# Minibinder substitutions against a PTS system IIB subunit

Target, the PTS system mannose/fructose/N-acetylgalactosamine-transporter subunit IIB from the Terrabacteria group: MIVQVRLDERLIHGEVTTKWLSHLKATHIVVVNDAMANDKFQRNLLKMSVPTNYKCLILSVEKAIDILNDTRSEKLAIFVVVRNPQDLLTLVENVPSINEVNIANFGYLVKADVENKTMINRCLSLDEDDIRCIRLVQEKVPNNYHQVLSDTQKINIKI

Starting minibinder, 85 residues: GDEEKEEIRKKLKKMSKKELEKLAKKVLKELEISDKFLEDYGEADEEIIEQVEGLIKAIGEDLSKEEAVEKLLNYPGFSPELFNL

Predicted structure:
């Protein structure tokens, strides 16, 4: 069972990610990023930042779709993290079991040097294609929100 | 966090070594189920299974209760919520 898909350009960032894993009662964290999946050194660094009581998988987009659609994954409590809106949309389009999306952080690390962006807030700075992707995600997944920290209020955002 | 981990440690310390061995066998069963499907994708982690098997054997032999508690608490795939702790 996918307990949440989180858009977070930092992927895994210390205690924030650990608090989310505990709050969601997750057993598995799945990081979906082609570059990280193909870089053994970066993959190992990310795995080391997750507490050892969680299973951490770092997968390409294609492999993540295959695993998340395997019916044997339904008995797991899976927290999914993606870096960018384009990969978020790809997952939502290809993984029908995604029922909850957290649009948390993007645009201040990735695409930091890109001009002509809309600053939604201090956590979201989006170009035109990012906005297009997130709007499509919001249409497909009505249970979507903006919540950076697990102990703060969910915010409905209009992208 | 640290508070949740300490609360769980207290619960484990109340168990006998025989109860800790039974808990480790439940952990192993769940890991084997998860690992078998992930093996089809090349994502299995056989080292974790071997470590838990070794823990079960050590508990049955000469491992102290305190060592067993700490090893269980820190094993990948140990989730207190899945085992009603």
């Amino acid at each position: 069972m996918i307990v949440q898909v989180r858009l977070d350009e930092r992927l895994i960032h210390g205690e924030v990610t650990t608090k989310w894993l505990s709050h969601l009662k997750a057993t598995h964290i799945v990081v979906v990023n082609d570059a990280m999946a193909n870089d053994k050194f970066q993959r190992n660094l990310l795995k080391m930042s997750v507490p050892t009581n969680y299973k951490c998988l770092i997968l390409s987009v294609e492999k993540a779709i295959d695993i998340l659609n395997d019916t044997r994954s339904e008995k797991l409590a899976i927290f999914v993290v993606v870096r960018n809106p384009q990969d978020l949309l790809t997952l939502v389009e290809n993984v029908p079991s995604i029922n909850e999306v957290n649009i948390a952080n993007f645009g201040y690390l990735v695409k930091a040097d890109v001009e002509n962006k809309t600053m939604i807030n201090r956590c979201l700075s989006l170009d035109e294609d990012d906005i297009r992707c997130i709007r499509l995600v919001q249409e497909k997944v009505p249970n979507n929100y903006h919540q950076v920290l697990s102990d703060t209020q969910k915010i409905n955002i209009k992208i | 966090g640290d508070e949740e981990k300490e609360e769980i440690r207290k619960k484990l310390k109340k168990m006998s070594k025989k109860e800790l061995e039974k808990l480790a066998k439940k952990v192993l069963k769940e890991l084997e189920i998860s690992d078998k499907f992930l093996e089809d994708y090349g994502e299995a982690d056989e080292e974790i299974i071997e470590q838990v098997e070794g823990l079960i054997k050590a508990i049955g032999e000469d491992l102290s209760k305190e060592e067993a508690v700490e090893k269980l608490l820190n094993y990948p795939g140990f989730s207190p919520e899945l085992f009603n702790l």

The site spans a target helix carrying K63, D66, I67 and D70, the nearby R72 and S73, strand residues K55, L57 and L59, and a loop containing T52 and N53. The starting binder's second helix lays F37, L38, D40 and Y41 against this surface. Binder loop residues E43 and D45 pair with target lysines, while N74, P76 and G77 meet the target loop. In the binder's first helix, E4 hydrogen bonds to target S22.

All structures and effects on binding described here come from computation, not experiment. Each design is compared with the working design, the best one up to that point.

## Design 1: F to I at position 37

Changing F to I at position 37 is expected to hurt binding. From the binder's second helix, F37 rests against target I67, D70, R72, S73 and L76. The isoleucine variant cannot be placed reliably, so its contacts are unknown. Isoleucine branches close to the backbone and may suit both the helix and this patch less well than a flat ring. F37 stays.

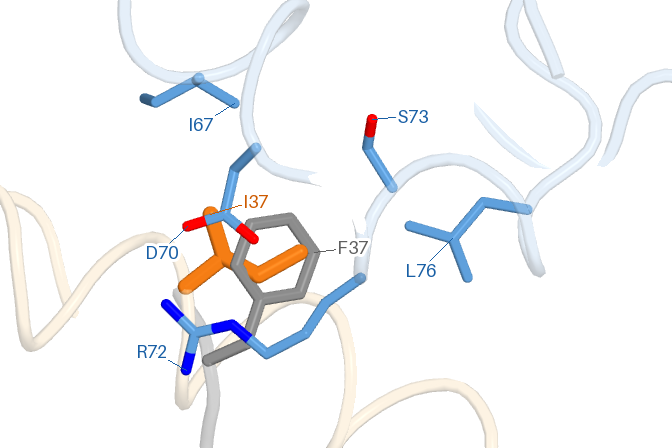
F to I at binder position 37 beside target I67, D70, R72, S73 and L76, with the old side chain gray, the new one orange and target residues blue. These views use one predicted model apiece and draw its polar contacts as dashes; the text follows the consensus of the predictions, so the two can differ.

## Design 2: D to N at position 35

With D to N at position 35, the design outperforms the starting binder in silico. The substitution removes a negative charge from the second helix while keeping the side chain's size. Neither residue makes lasting contact with the target, so the contacts do not explain the gain. This becomes the working design.

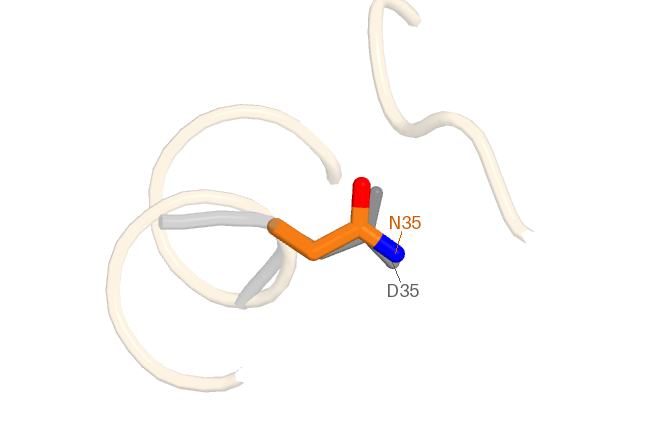
D to N at binder position 35, with no target residue near enough to draw.

## Design 3: E to R at position 4, F to L at position 37

Combining E to R at position 4 with F to L at position 37 leaves predicted binding about level. Binder E4 only grazes target S22 in the working design, and R4 finds no steady partner. L37 keeps contact with target D70, R72 and S73 but loses I67 and L76. Meanwhile, binder I33 and S34 settle against target K75 and L76, respectively.

Leucine branches farther out than isoleucine, which may make it a better stand-in for the ring, although the second substitution clouds that comparison. Neither is kept.

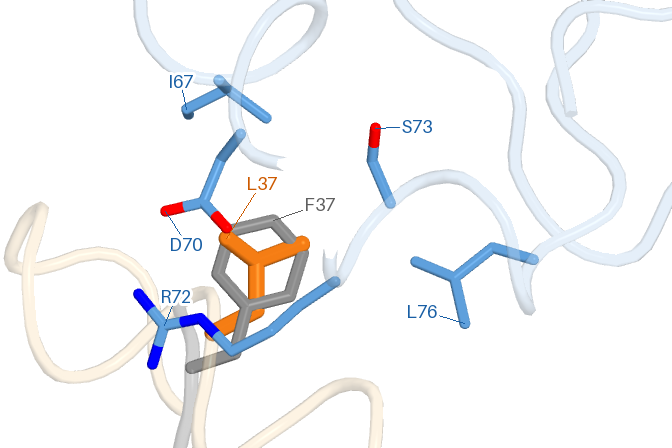
F to L at binder position 37, with target I67, D70, R72, S73 and L76.

## Design 4: I to A at position 33, S to D at position 34

Together, I to A at position 33 and S to D at position 34 are expected to help. Both lie in the second helix. Binder I33 has no steady target contact, and A33 only brushes target K75. Binder S34 lightly touches target H28 and L76, whereas D34 hydrogen bonds to H28.

A carboxylate is a good acceptor for a histidine side chain, and alanine favors helices. Either could contribute, and the pair enters the working design.

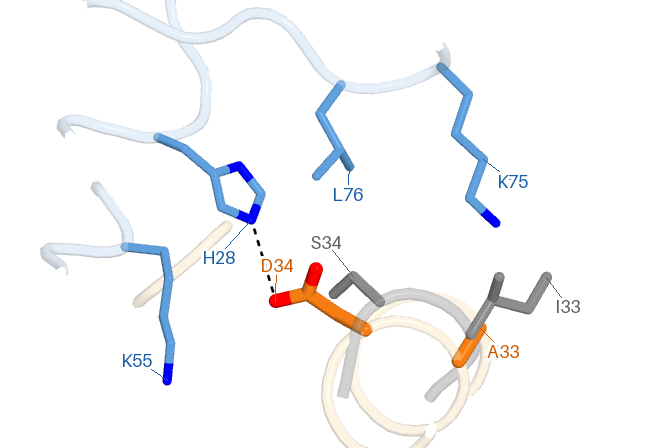
S to D at binder position 34 and I to A at position 33, with target H28, K55, K75 and L76.

## Design 5: D to H at position 45, N to H at position 74

The design with D to H at position 45 and N to H at position 74 underperforms by a wide margin in silico. Binder loop residue D45 forms a salt bridge with target K55, but H45 merely skims K55, C56 and L57. In the fourth helix, N74 makes a hydrogen bond involving the backbone with target T52, which dwindles to a faint touch with H74.

Binder D34 picks up a salt bridge to K55 and E43 packs against target L57, apparently without making up the difference. Either histidine could be responsible, and both are dropped.

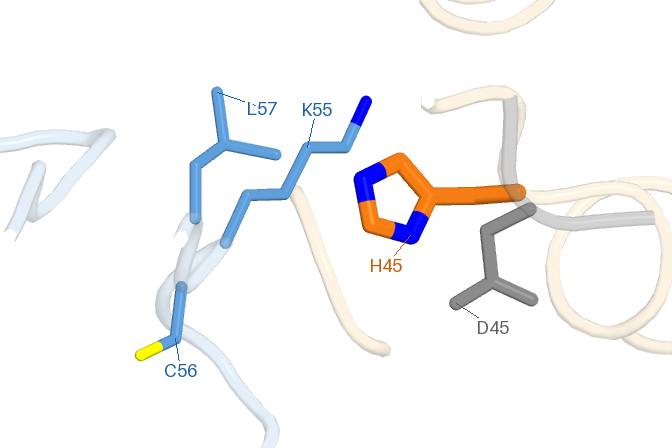
D to H at binder position 45, with target K55, C56 and L57.

## Design 6: A to R at position 33, E to Q at position 81

Little changes in silico with A to R at position 33 and E to Q at position 81. Where binder A33 brushes target K75, R33 puts a positive charge near that lysine. In the binder's closing loop, E81 lies against target K25, and neutral Q81 hardly reaches it. The backbone hydrogen bond between binder G77 and target N53 also disappears.

These changes look unfavorable yet carry no clear cost, so the contacts do not account for the result. The working design is unchanged.

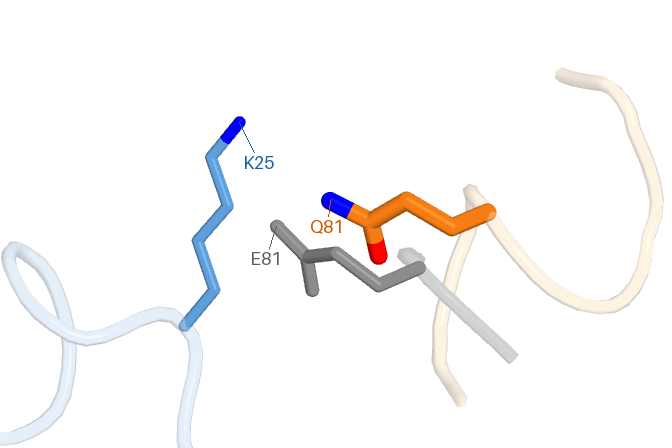
E to Q at binder position 81, with target K25.

## Design 7: F to M at position 78

Substituting F to M at position 78 is expected to help binding. Both side chains make only glancing contact with target N53 from the binder's closing loop, and binder P76 loses its packing against target T52. Flexible methionine may let the loop settle more easily, but no new contact explains the improvement. M78 is carried forward.

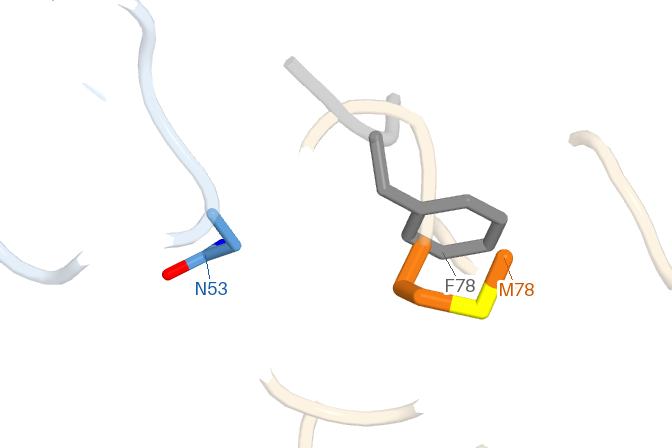
F to M at binder position 78, with target N53.

## Design 8: Y to E at position 41

Y to E at position 41 is expected to hurt badly. In the second helix, Y41 packs against target D66 and I67, hydrogen bonds to D70, and shares a backbone-mediated hydrogen bond with K63. The glutamate variant has no dependable modelled placement. It removes the ring and would bring a negative charge near two target aspartates, a plausible source of repulsion. Y41 is retained.

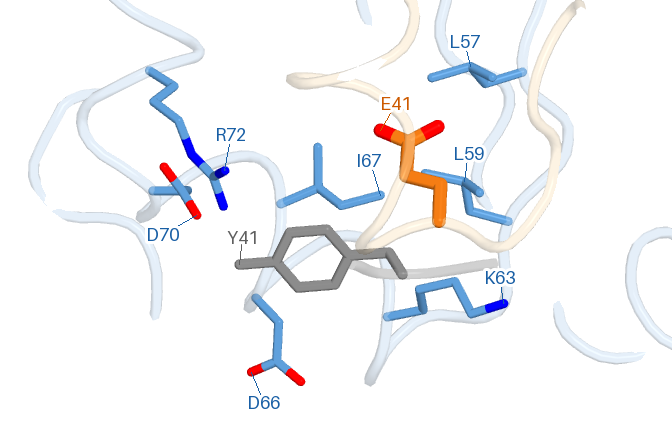
Y to E at binder position 41, overlaid on the earlier design's pose, with target L57, L59, K63, D66, I67, D70 and R72.

## Design 9: E to D at position 4, D to G at position 45

Pairing E to D at position 4 with D to G at position 45 greatly underperforms in silico. Binder E4 hydrogen bonds to target S22, while the shorter D4 only grazes S22 and K25. At position 45, both aspartate and glycine make slight contact with target K55 in this comparison.

Glycine removes a charge and may loosen the loop. Both variants lacking D45 fare poorly, but each carries another substitution, so its role remains uncertain. The pair is discarded.

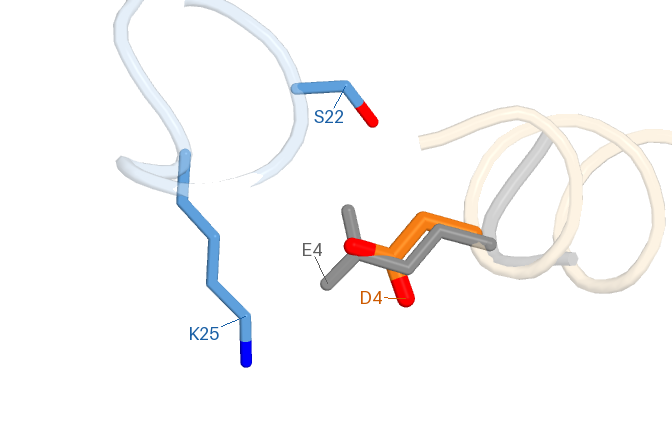
E to D at binder position 4, with the old binder overlaid on the new pose and target S22 and K25 drawn.

## Design 10: V to L at position 27

After V to L at position 27, the binder outperforms the working design in silico. Neither residue holds a contact with the target from this part of the second helix, but binder P76 gains packing against target Y54 and K55. Leucine favors helices more than valine does and might adjust the binder's internal packing, so an indirect effect is plausible. L27 is adopted.

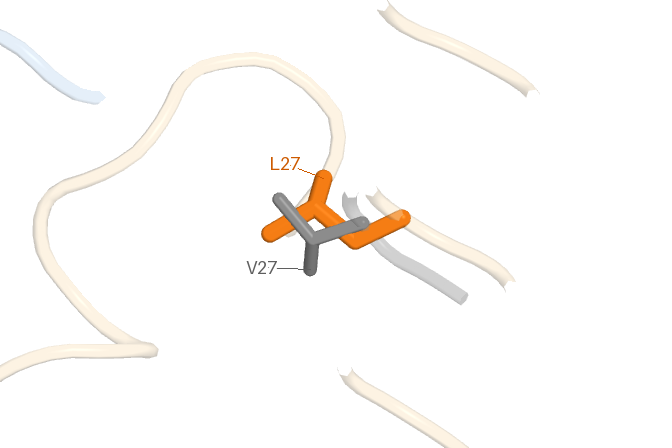
V to L at binder position 27, with no target residue within drawing range.

## Design 11: E to K at position 81

Reversing a charge with E to K at position 81 is expected to hurt. Neither loop residue has a stable target contact here. Target K25 and K75 are nearby, so longer-range repulsion could explain why lysine fares poorly when neutral glutamine, in a paired substitution, is tolerated. E81 remains.

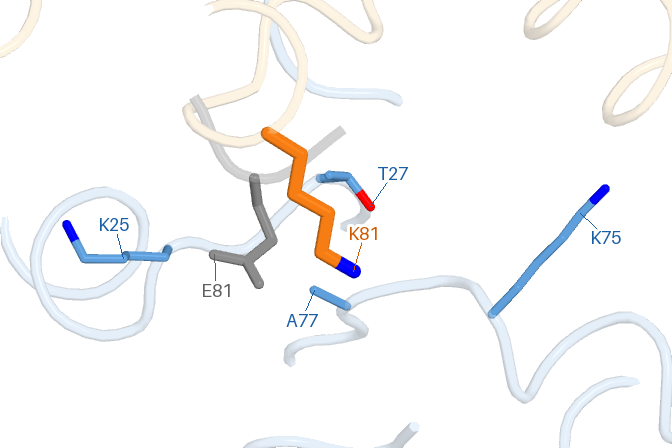
E to K at binder position 81, with target K25, T27, K75 and A77.

## Design 12: E to Y at position 43

A large drop in predicted binding follows E to Y at position 43. Binder loop residue E43 packs against target L59 and K63 and forms a salt bridge with K63. Y43 spreads farther, reaching L57 and I67 too, but cannot keep the charge pair. Binder Y41 also loses its hydrogen bond with K63, and P76 leaves target K55, although G77 regains its backbone bond to N53.

The polar interactions around K63 appear to be worth more than the added packing. The working design keeps E43.

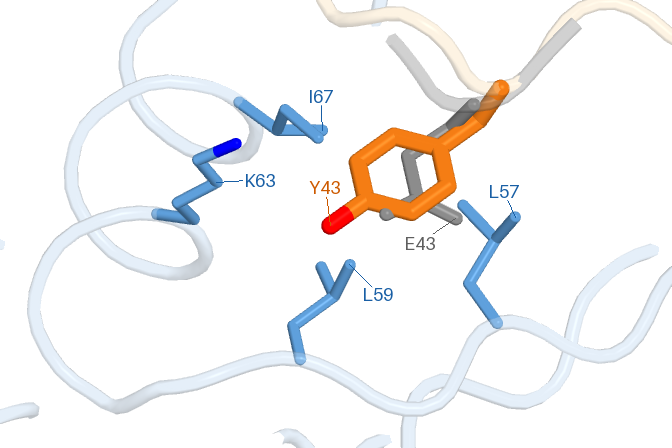
E to Y at binder position 43, with target L57, L59, K63 and I67.

## Design 13: P to K at position 76, E to H at position 81

The combination of P to K at position 76 and E to H at position 81 underperforms in silico. Binder P76 nestles against target T52, N53, Y54 and K55, whereas K76 makes no lasting contact. Position 81 has no steady partner before or after, and binder M78 gains a backbone hydrogen bond with N53.

Losing proline's packing and rigidity is a plausible cause, though removing the charge at 81 may contribute. Neither substitution is retained.

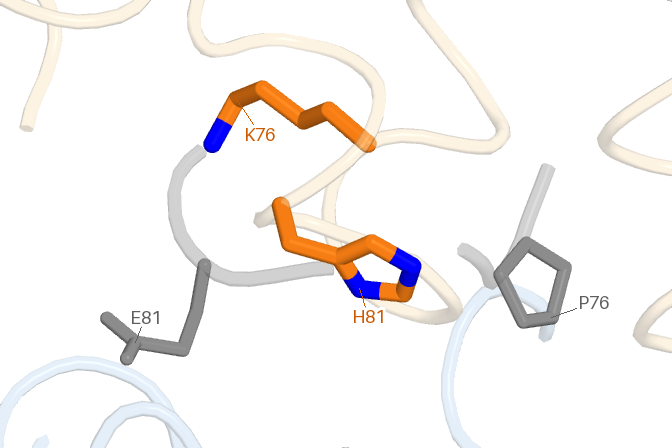
P to K at binder position 76 and E to H at position 81, with the old binder overlaid on the new pose and no target residue close enough to draw.

## Design 14: Y to F at position 41

Y to F at position 41 is expected to hurt substantially. Binder F41 preserves the packing against target D66 and I67 and the backbone-mediated bond with K63. It loses the hydrogen bond to D70 and the packing against K63.

The residues differ only by a hydroxyl, which suggests that donating a hydrogen bond to D70 is central to tyrosine's role. Glutamate, normally unable to donate one, also fares badly here. Y41 stays.

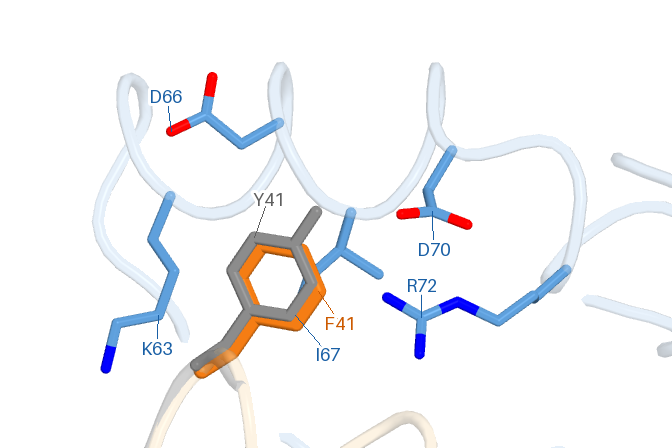
Y to F at binder position 41, with target K63, D66, I67, D70 and R72.

## Design 15: E to F at position 4, I to V at position 56

Making E to F at position 4 along with I to V at position 56 is expected to help. Binder position 4 trades its hydrogen bond to target S22 for packing against K25, whose long aliphatic stem can support a ring. Position 56, in the third helix, has no steady target contact in either form.

Binder P80 now packs against K25, E81 forms a salt bridge with it, and G77 bonds to the backbone of target N53. Binder D45 loses its salt bridge to K55, and P76 leaves Y54 and K55. The cluster around K25 may outweigh those losses, but neither substitution can be credited alone. Both are kept.

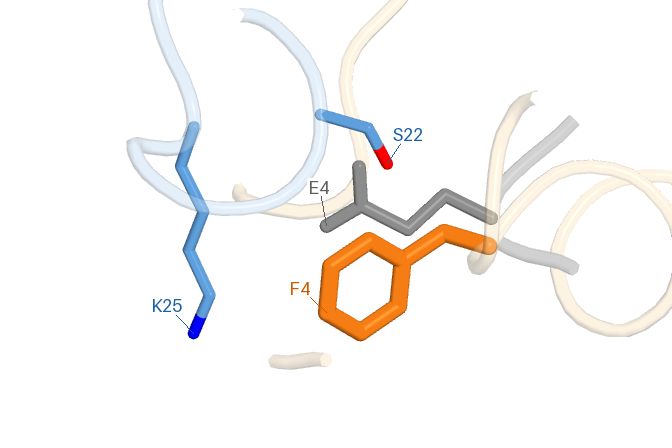
E to F at binder position 4, with target S22 and K25.

## The resulting binder

Design 15 is the best overall, far outperforming the start in silico with a confidently modelled interface. It carries F4, L27, A33, D34, N35, V56 and M78.

Final sequence: GDEFKEEIRKKLKKMSKKELEKLAKKLLKELEADNKFLEDYGEADEEIIEQVEGLVKAIGEDLSKEEAVEKLLNYPGMSPELFNL

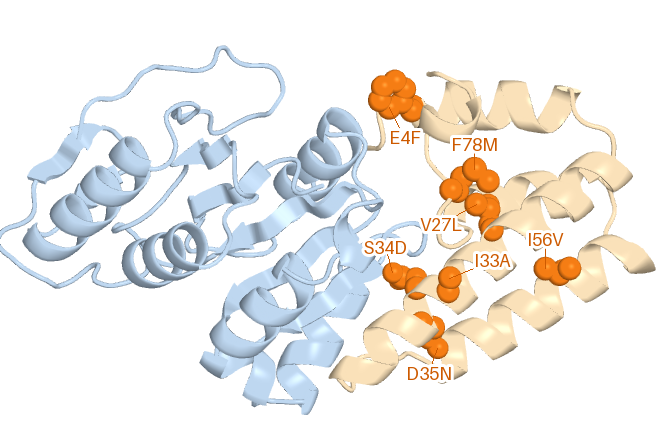
The final complex, with the target pale blue, the binder pale orange and side chains that differ from the start as orange spheres.

## What the predictions favor for this target

The clearest preferences lie along the target helix. Binder position 41 favors tyrosine, with a ring against target I67 and a hydroxyl for D70. Position 43 favors an acid facing target K63. Position 37 suits phenylalanine, with leucine apparently tolerated. Binder L38 against target L57 and D40 paired with R72 support this region, though neither is varied.

Around the edges, the best model places binder D34 at target H28 and uses N74, G77 and M78 for hydrogen bonds involving the backbone at target T52 and N53. Binder F4, P80, E81 and L85 gather around target K25. Substitutions without steady target contact, such as N35 and L27, can also improve predicted binding.

The predictions disfavor isoleucine at 37, glutamate or phenylalanine at 41, tyrosine at 43 and lysine at 81. Replacing D45, N74 or P76 also calls for caution, although that evidence comes only from paired substitutions.